Scientist: The target is a NUDIX hydrolase superfamily protein from Bacillota: MIEIIKNKNNLSELEINNIVTRVKALIINSNNQILLGHSYCEYQFPGGHVENNEEFADALKRELKEETGLTYNVDNITPFVLLKRYYKEYPTKNENTKIIIYYYIIKSDEIPNLSNTNLTDEEKDGNFKLRYVPLDIVEDVLKENIESCGDAQGIAEEMLEVLKIYFQNV

The starting nanobody, numbered sequentially and not by an antibody scheme, is: EVQLVESGGGLVQPGRSLTLSCAASGFTLGYYLMGWYRQAPGKQRELVAAIFNGGTNYADSVKGRFTISRDNAKNSIYLQMNSLRPEDTALYYCAASIYVNYDFEYWGQGTQVTVSS

Predicted complex (target, then binder):
Amino acid sequence: MIEIIKNKNNLSELEINNIVTRVKALIINSNNQILLGHSYCEYQFPGGHVENNEEFADALKRELKEETGLTYNVDNITPFVLLKRYYKEYPTKNENTKIIIYYYIIKSDEIPNLSNTNLTDEEKDGNFKLRYVPLDIVEDVLKENIESCGDAQGIAEEMLEVLKIYFQNV
Amino acid sequence: EVQLVESGGGLVQPGRSLTLSCAASGFTLGYYLMGWYRQAPGKQRELVAAIFNGGTNYADSVKGRFTISRDNAKNSIYLQMNSLRPEDTALYYCAASIYVNYDFEYWGQGTQVTVSS
């Protein structure tokens, strides 16, 4: 498992008072295509927040079900990338936040089923959609998206970094 | 420009079969979710069948009777309709999306299927 650390303000662990954990999946079919979410002009890997007392595999299964309508097999999966991002005084002035993201690889040929999804209000407002993108063009698709829509939250740059690790190590 | 052109509709008796075709131009069909929708008079348009790569989905009302298929060489999809019923009477539309969430951007003009005793 490769670890990425982003700590611009050099925060110590003792300075952290808010921890957010997320799980995300690179879902790849047998045609070498990757499933990406799209909303608010931004692509994302499918996934989301780990709830209190929730195992990571269960969180991943739940989030993927909510977004795709599918129940993916998450038995015996292990993350291939761990990303830690440290934010000073975010989202509020009284909070120093550590965001931890675990990235998993899932192989599946199933097509998303919208009748079984449960999108959040934010996903509905952003017109959340799913796209299978060929792996051999996915980096170009993300770079073009940055040029046309920006990357204010750094999500597309993060995805490009994770994809580079995927292409080099998996 | 993207175009979808349906054909093969007509008047058929109940219990008979019909094949619809949709020819696509302006894009490579293999990257798209393709679907058949139908709209009966006074009703909402409803999904009949969809295909992406080797995966298919069907409305419950047509499972076991209808089959969607794809021919990449002809850049076309088909809907084989067997055991037709009067309630299958509708205007049938071909649809395409780069997204796989059934939010289709491109539509044909439709082909009429009438099942009458």

All structures and binding outcomes here are computed predictions, with nothing measured in an assay.

What comes of swapping the binder's Asn101 to Thr, in CDR3?

Colleague: That is predicted to stabilize the complex. Like Asn, Thr rests against the target's Leu114 and Lys129, but it also touches Leu130 and hydrogen bonds to its backbone, which a short hydroxyl side chain may be better placed to reach. Elsewhere, the binder's Gly30 gains a backbone hydrogen bond to target Gln33, while binder Asp103 loses its salt bridge to Lys129. This variant becomes the parent for further swaps.

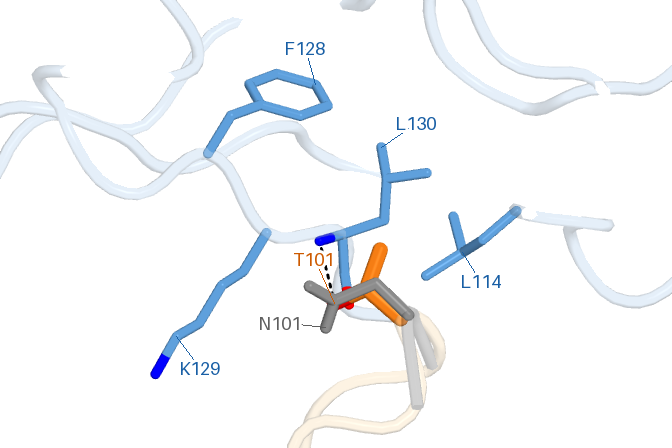
Asn101 to Thr, with the old side chain gray, the new one orange, and target Leu114, Phe128, Lys129 and Leu130 blue. Here and below, any dashes link polar atoms that lie close in one sampled model; only those that persist from model to model count as bonds in the text.

Scientist: And next door, Tyr102 to Asn?

Colleague: The swap is predicted to destabilize the complex, so Tyr stays. Its ring lies against the target's Leu114, whereas the smaller, polar Asn finds no lasting partner. The newly gained hydrogen bonds from binder Gly30 and Thr101 also disappear.

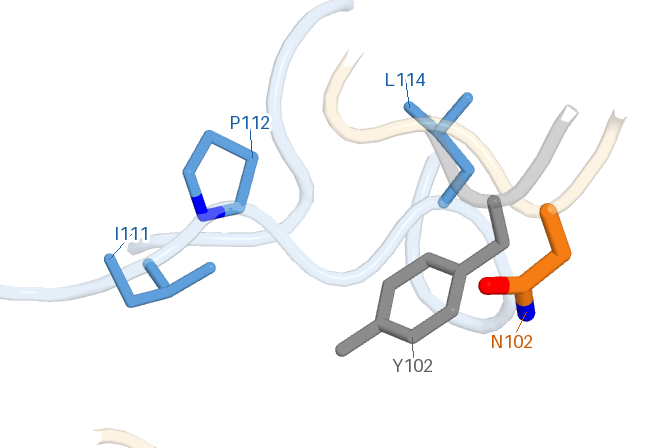
Tyr102 to Asn, with target Ile111, Pro112 and Leu114.

Scientist: What about Thr56 to Met, in CDR2?

Colleague: Predicted stability is about the same. Either residue only grazes the target's Ile111, so the longer hydrophobic chain apparently finds little to bury itself against. The parent keeps Thr.

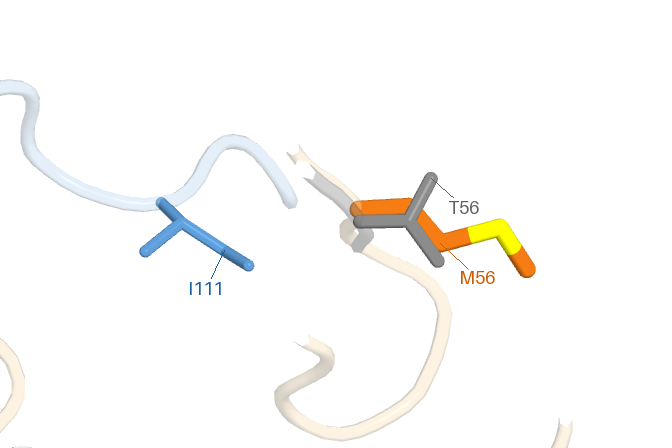
Thr56 to Met, with target Ile111.

Scientist: In CDR1, how does Gly30 to Tyr fare?

Colleague: It makes no real difference to predicted stability, and Gly remains. The backbone hydrogen bond to target Gln33 gives way to glancing contact with that residue and target Asn31.

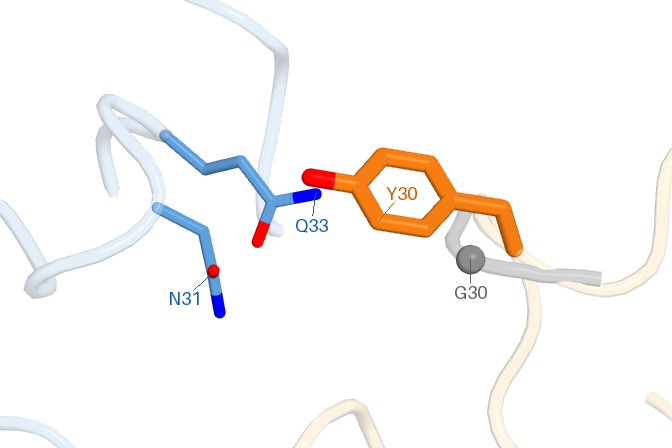
Gly30 to Tyr, beside target Asn31 and Gln33.

Scientist: Back in CDR3, Tyr99 to Trp?

Colleague: Trp is predicted to stabilize the complex and is carried forward. It keeps Tyr's contacts along the target strand at Lys129, Leu130 and Arg131, and extends to His38 and Tyr43. The larger ring system probably helps by covering more of this surface.

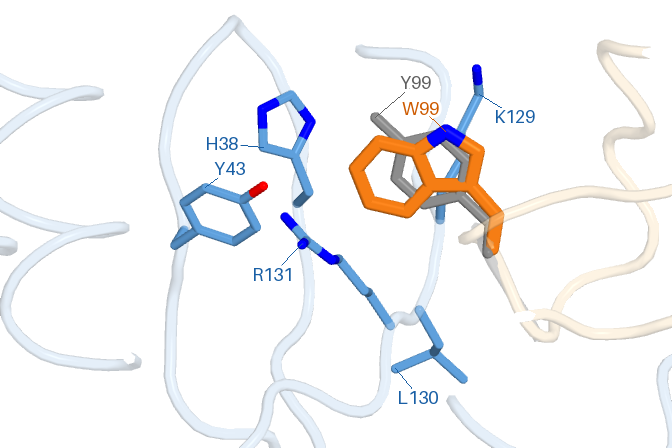
Tyr99 to Trp, among target His38, Tyr43, Lys129, Leu130 and Arg131.

Scientist: Suppose Phe52 to Leu, in CDR2, comes together with Trp99 to Tyr.

Colleague: The pair is predicted to destabilize the complex severely, and the parent stands. No reliable binding arrangement emerges, so the new contacts are unknown. In the parent, Phe52 sits against target Ile111 and Tyr132. Since Tyr99 is tolerated in earlier designs, losing the Phe ring probably contributes, though that swap is not tried alone on this parent.

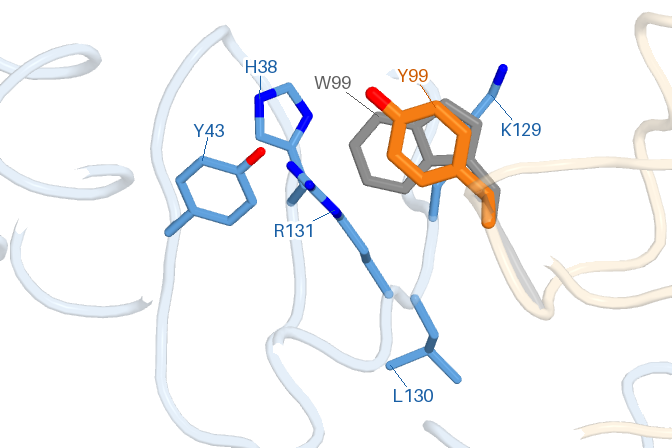
Trp99 to Tyr, with target His38, Tyr43, Lys129, Leu130 and Arg131.

Scientist: What about Gly30 to Ser with Tyr31 to Asn, both in CDR1?

Colleague: Together they are predicted to stabilize the complex, and both join the parent. Ser30 preserves the backbone hydrogen bond to target Gln33. Binder position 31 trades a ring contact with target Pro134 for its own hydrogen bond to Gln33, and binder Asn57 gains one to the backbone of target Pro112. Small polar residues may suit the Gln33 amide, but neither swap can be credited separately.

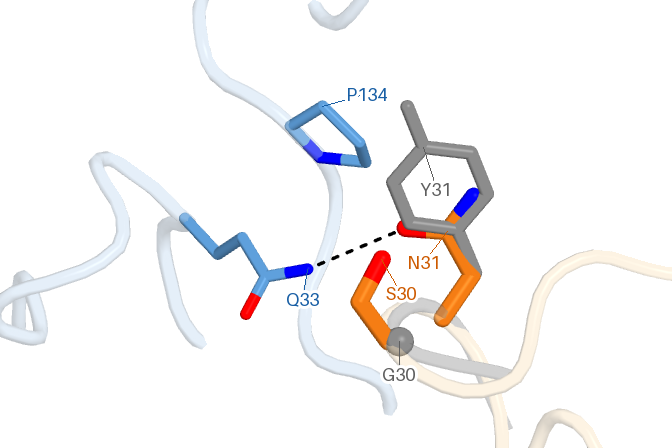
Gly30 to Ser and Tyr31 to Asn, with target Gln33 and Pro134.

Scientist: And taking the binder's new Asn31 to Thr?

Colleague: The complex is predicted to be about as stable as before. Thr gives up the hydrogen bond to target Gln33 and leans on Pro134 instead, perhaps an even trade. Asn is retained.

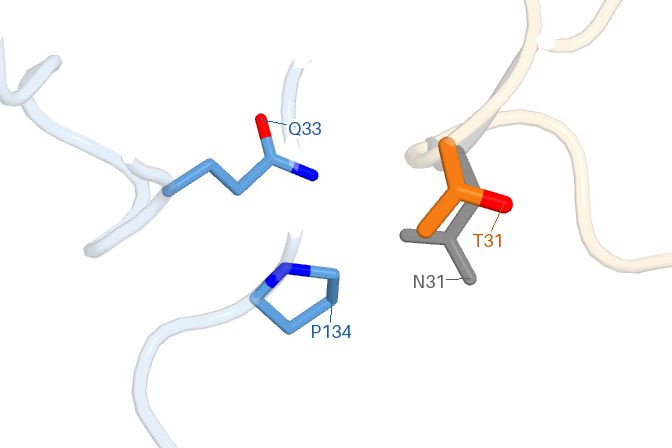
Binder Asn31 to Thr, with target Gln33 and Pro134.

Scientist: What does Gly54 to Ala do in CDR2?

Colleague: It is predicted to stabilize the complex, giving a new parent. Gly has no persistent contact, while Ala meets the target's Asp109. The added methyl may fill a small gap, and could also limit the loop's flexibility.

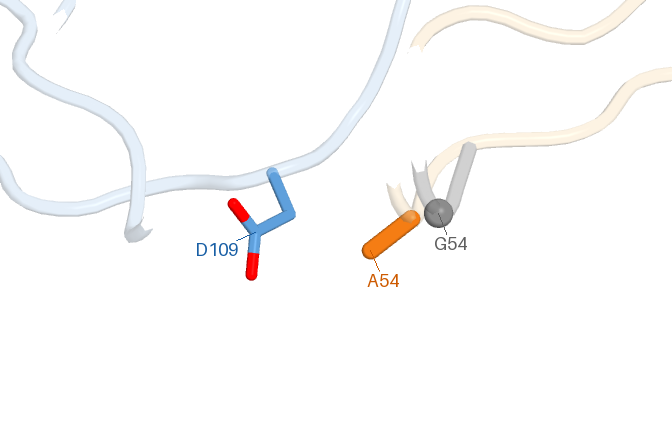
Gly54 to Ala, beside target Asp109.

Scientist: How about Leu29 to Ile, in CDR1?

Colleague: This one is predicted to destabilize the complex, so Leu is kept. Neither residue steadily touches the target, leaving no direct explanation. The neighbouring binder Ser30 does lose its backbone hydrogen bond to target Gln33, so Ile's branching near the backbone may shift the loop.

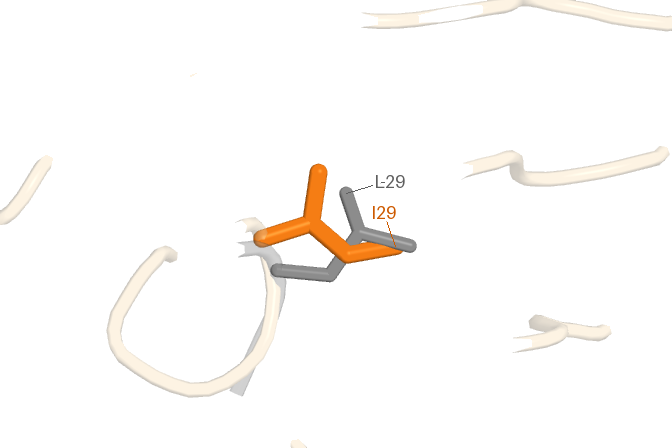
Leu29 to Ile, with no target residue near enough to draw.

Scientist: Returning to CDR2, Ala54 to Asn?

Colleague: Predicted stability is essentially unchanged, and Ala stays. Asn maintains the contact with target Asp109 and adds a hydrogen bond to the target's own Ser30. That bond may only repay the cost of taking the amide away from water.

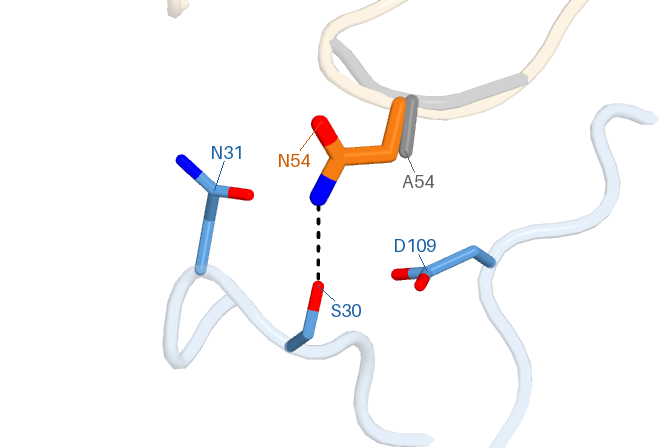
Ala54 to Asn, with target Ser30, Asn31 and Asp109.

Scientist: What happens with Thr101 to Val, in CDR3?

Colleague: Val is predicted to destabilize the complex greatly and is dropped. It has nearly Thr's shape and still meets target Leu114 and Lys129, but both the contact with Leu130 and the hydrogen bond to its backbone vanish. That suggests the hydroxyl is what matters. Binder Asn53 gains a hydrogen bond to target Asn31, but the binder's Ala54, Asn57 and Trp99 respectively lose the Asp109 contact, the Pro112 bond and the Leu130 contact.

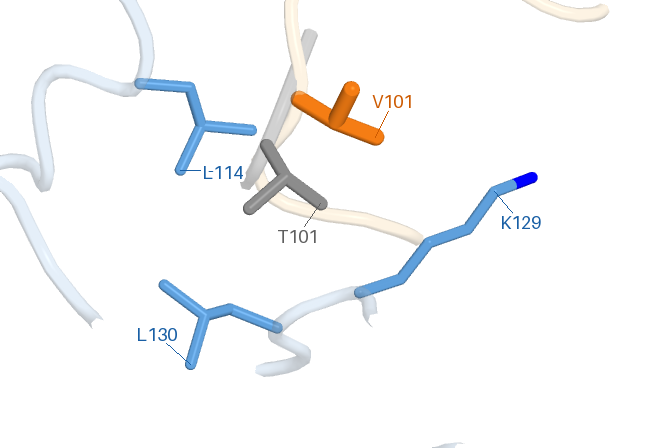
Thr101 to Val, with target Leu114, Lys129 and Leu130.

Scientist: And Asn53 to Val, in CDR2?

Colleague: The prediction is that it destabilizes the complex, so the parent is unchanged. Both residues touch the target's Asn31, but Val's side chain cannot supply the hydrogen bond to target Gln33, a likely cost in this polar patch.

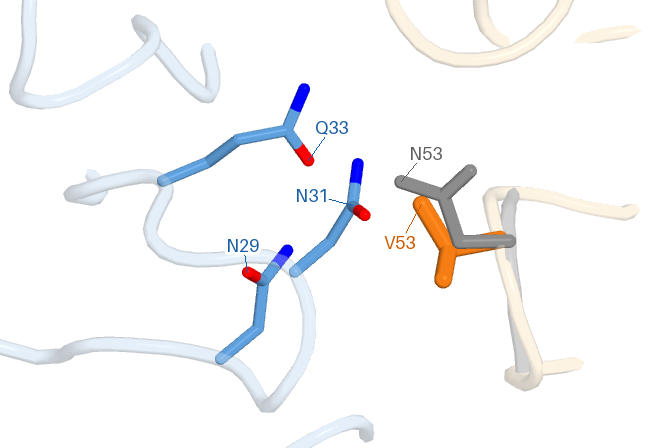
Asn53 to Val, near target Asn29, Asn31 and Gln33.

Scientist: What of Trp99 to Lys, in CDR3?

Colleague: A large destabilization is predicted, and Trp remains. The variant cannot be placed on the target with confidence. Plausibly, a flexible chain cannot replace the broad ring against target His38 and Tyr43, and its positive charge is unwelcome beside Lys129 and Arg131.

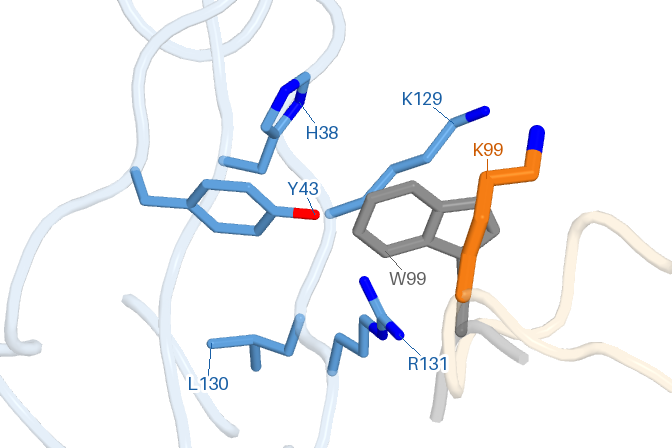
Trp99 to Lys, laid onto the parent's pose, with target His38, Tyr43, Lys129, Leu130 and Arg131.

Scientist: How does Asn53 to Arg turn out, in CDR2?

Colleague: It is predicted to destabilize the complex sharply, so Asn stays. Arg still touches target Asn31 and hydrogen bonds to Gln33, so its own contacts do not explain the drop. However, binder Ser30 loses its bond to Gln33, and binder Ala54 parts from Asp109. Accommodating the long side chain may displace those neighbours.

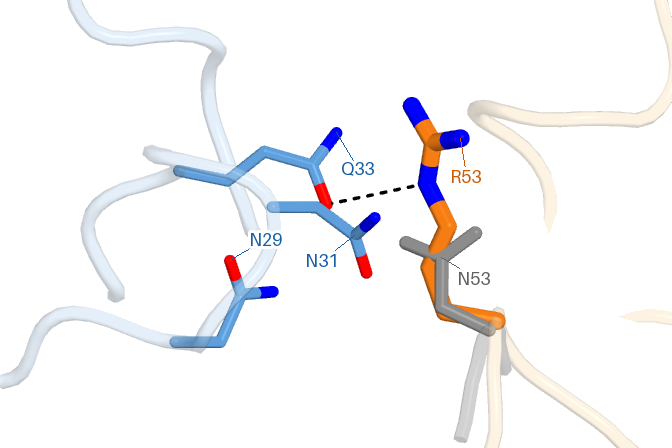
Asn53 to Arg, near target Asn29, Asn31 and Gln33.

Scientist: Further along that loop, Asn57 to Ile?

Colleague: Ile is predicted to destabilize the complex and is not kept. Asn nestles against target Ile111 and hydrogen bonds to the Pro112 backbone, while Ile merely brushes both, probably for want of a polar anchor. Binder Phe52 and Ala54 also lose contact with target Gln33 and Asp109, respectively. New interactions of binder Asn31 with target Pro134, and binder Asn53 with target Asn31, apparently do not compensate.

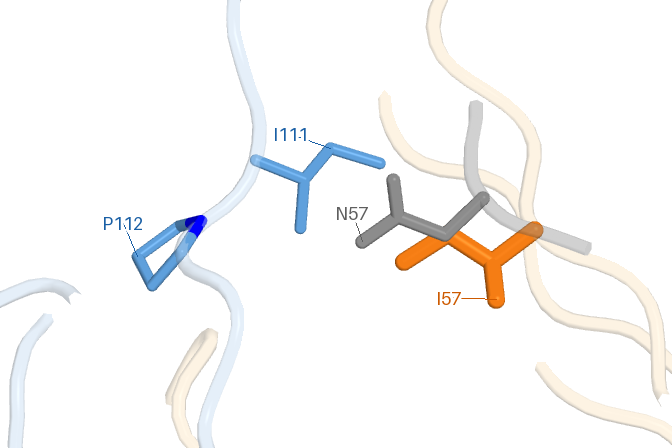
Asn57 to Ile, with target Ile111 and Pro112.

Scientist: And Asp103 to Phe, in CDR3?

Colleague: That swap is predicted to destabilize the complex heavily, leaving the parent in place. Both side chains touch target Lys129, but Asp's negative charge may suit it even without a salt bridge. The binder's Asn57 and Tyr102 lose their hydrogen bonds to the target's Pro112 backbone, and Ala54 leaves Asp109, although binder Asn53 gains a bond to target Asn31.

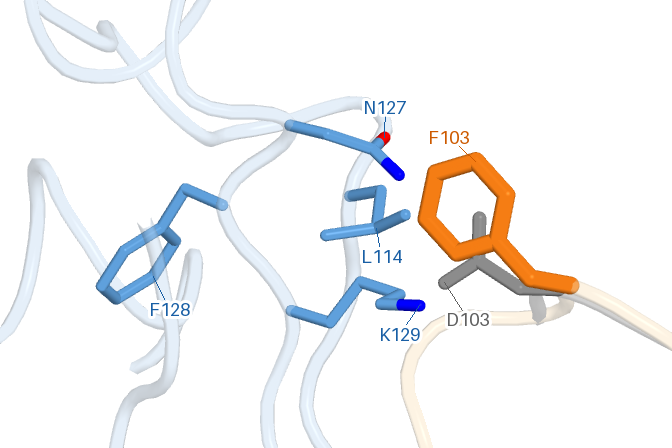
Asp103 to Phe, with target Leu114, Asn127, Phe128 and Lys129.

Scientist: What about Leu33 to Ile in CDR1, combined with Val100 to Ile in CDR3?

Colleague: The combination is predicted to destabilize the complex strongly, and neither swap is adopted. Binder position 33 loses its faint touch on target Ile111. Ile100 keeps Val's contacts with target Pro112, Leu130 and Tyr132, including the backbone pairing with Leu130, and also reaches Leu35. Binder Asn53 gains a bond to target Asn31, yet Phe52 leaves Gln33, Ala54 leaves Asp109, and Asn57 loses its Pro112 bond. Extra bulk or altered branching may push CDR2 aside, but the two effects cannot be separated.

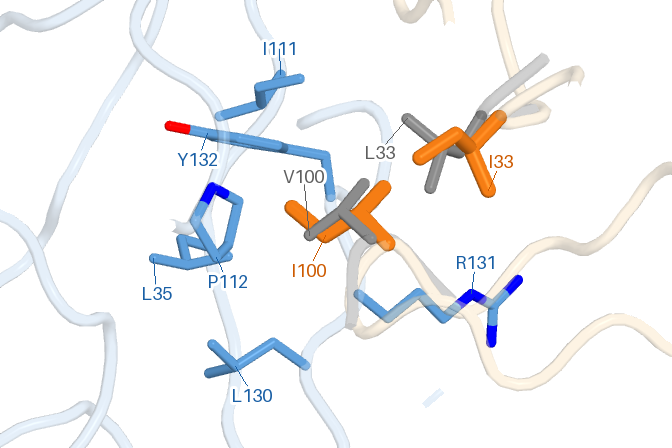
Val100 to Ile and Leu33 to Ile, with target Leu35, Ile111, Pro112, Leu130, Arg131 and Tyr132.

Scientist: Which design comes out best overall?

Colleague: The one combining Gly30 to Ser, Tyr31 to Asn, Gly54 to Ala, Tyr99 to Trp and Asn101 to Thr. Its complex is predicted to be far more stable than the starting one, with a confidently modelled interface.

Its sequence is: EVQLVESGGGLVQPGRSLTLSCAASGFTLSNYLMGWYRQAPGKQRELVAAIFNAGTNYADSVKGRFTISRDNAKNSIYLQMNSLRPEDTALYYCAASIWVTYDFEYWGQGTQVTVSS

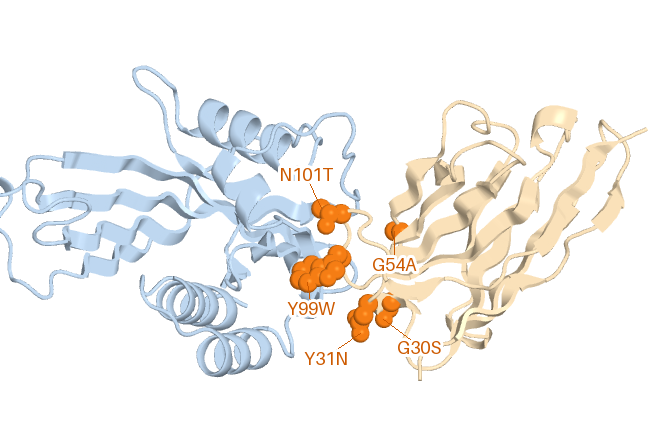
The whole final complex, with the target pale blue, the binder pale orange, and side chains that differ from the start as orange spheres.

Scientist: So what does this target want from a binder?

Colleague: The predictions favor a CDR3 lying along the target strand from Lys129 to Tyr132. There the binder offers a broad aromatic at Trp99, backbone pairing at Val100, and a hydroxyl at Thr101 for the backbone of target Leu130. Flanking these, binder Ile98 meets Arg131, the Tyr102 ring covers Leu114, and acidic Asp103 sits by Lys129.

In CDR2, they favor aromatic Phe52 against target Ile111 and Tyr132, and compact hydrogen bonding side chains at Asn53 and Asn57, facing target Gln33 and the Pro112 backbone. Ala or Asn at binder position 54 reaches target Asp109. In CDR1, small polar residues near target Gln33 do well, with Asn and Thr comparable at position 31.

They argue against replacing the binder's polar groups at 53, 57 or 101 with hydrophobic ones, shrinking its interface aromatics, or introducing Arg53, Lys99 or Phe103. Even conservative swaps to Ile can carry a predicted cost, and an added contact seems to be of little use when the surrounding loops lose theirs.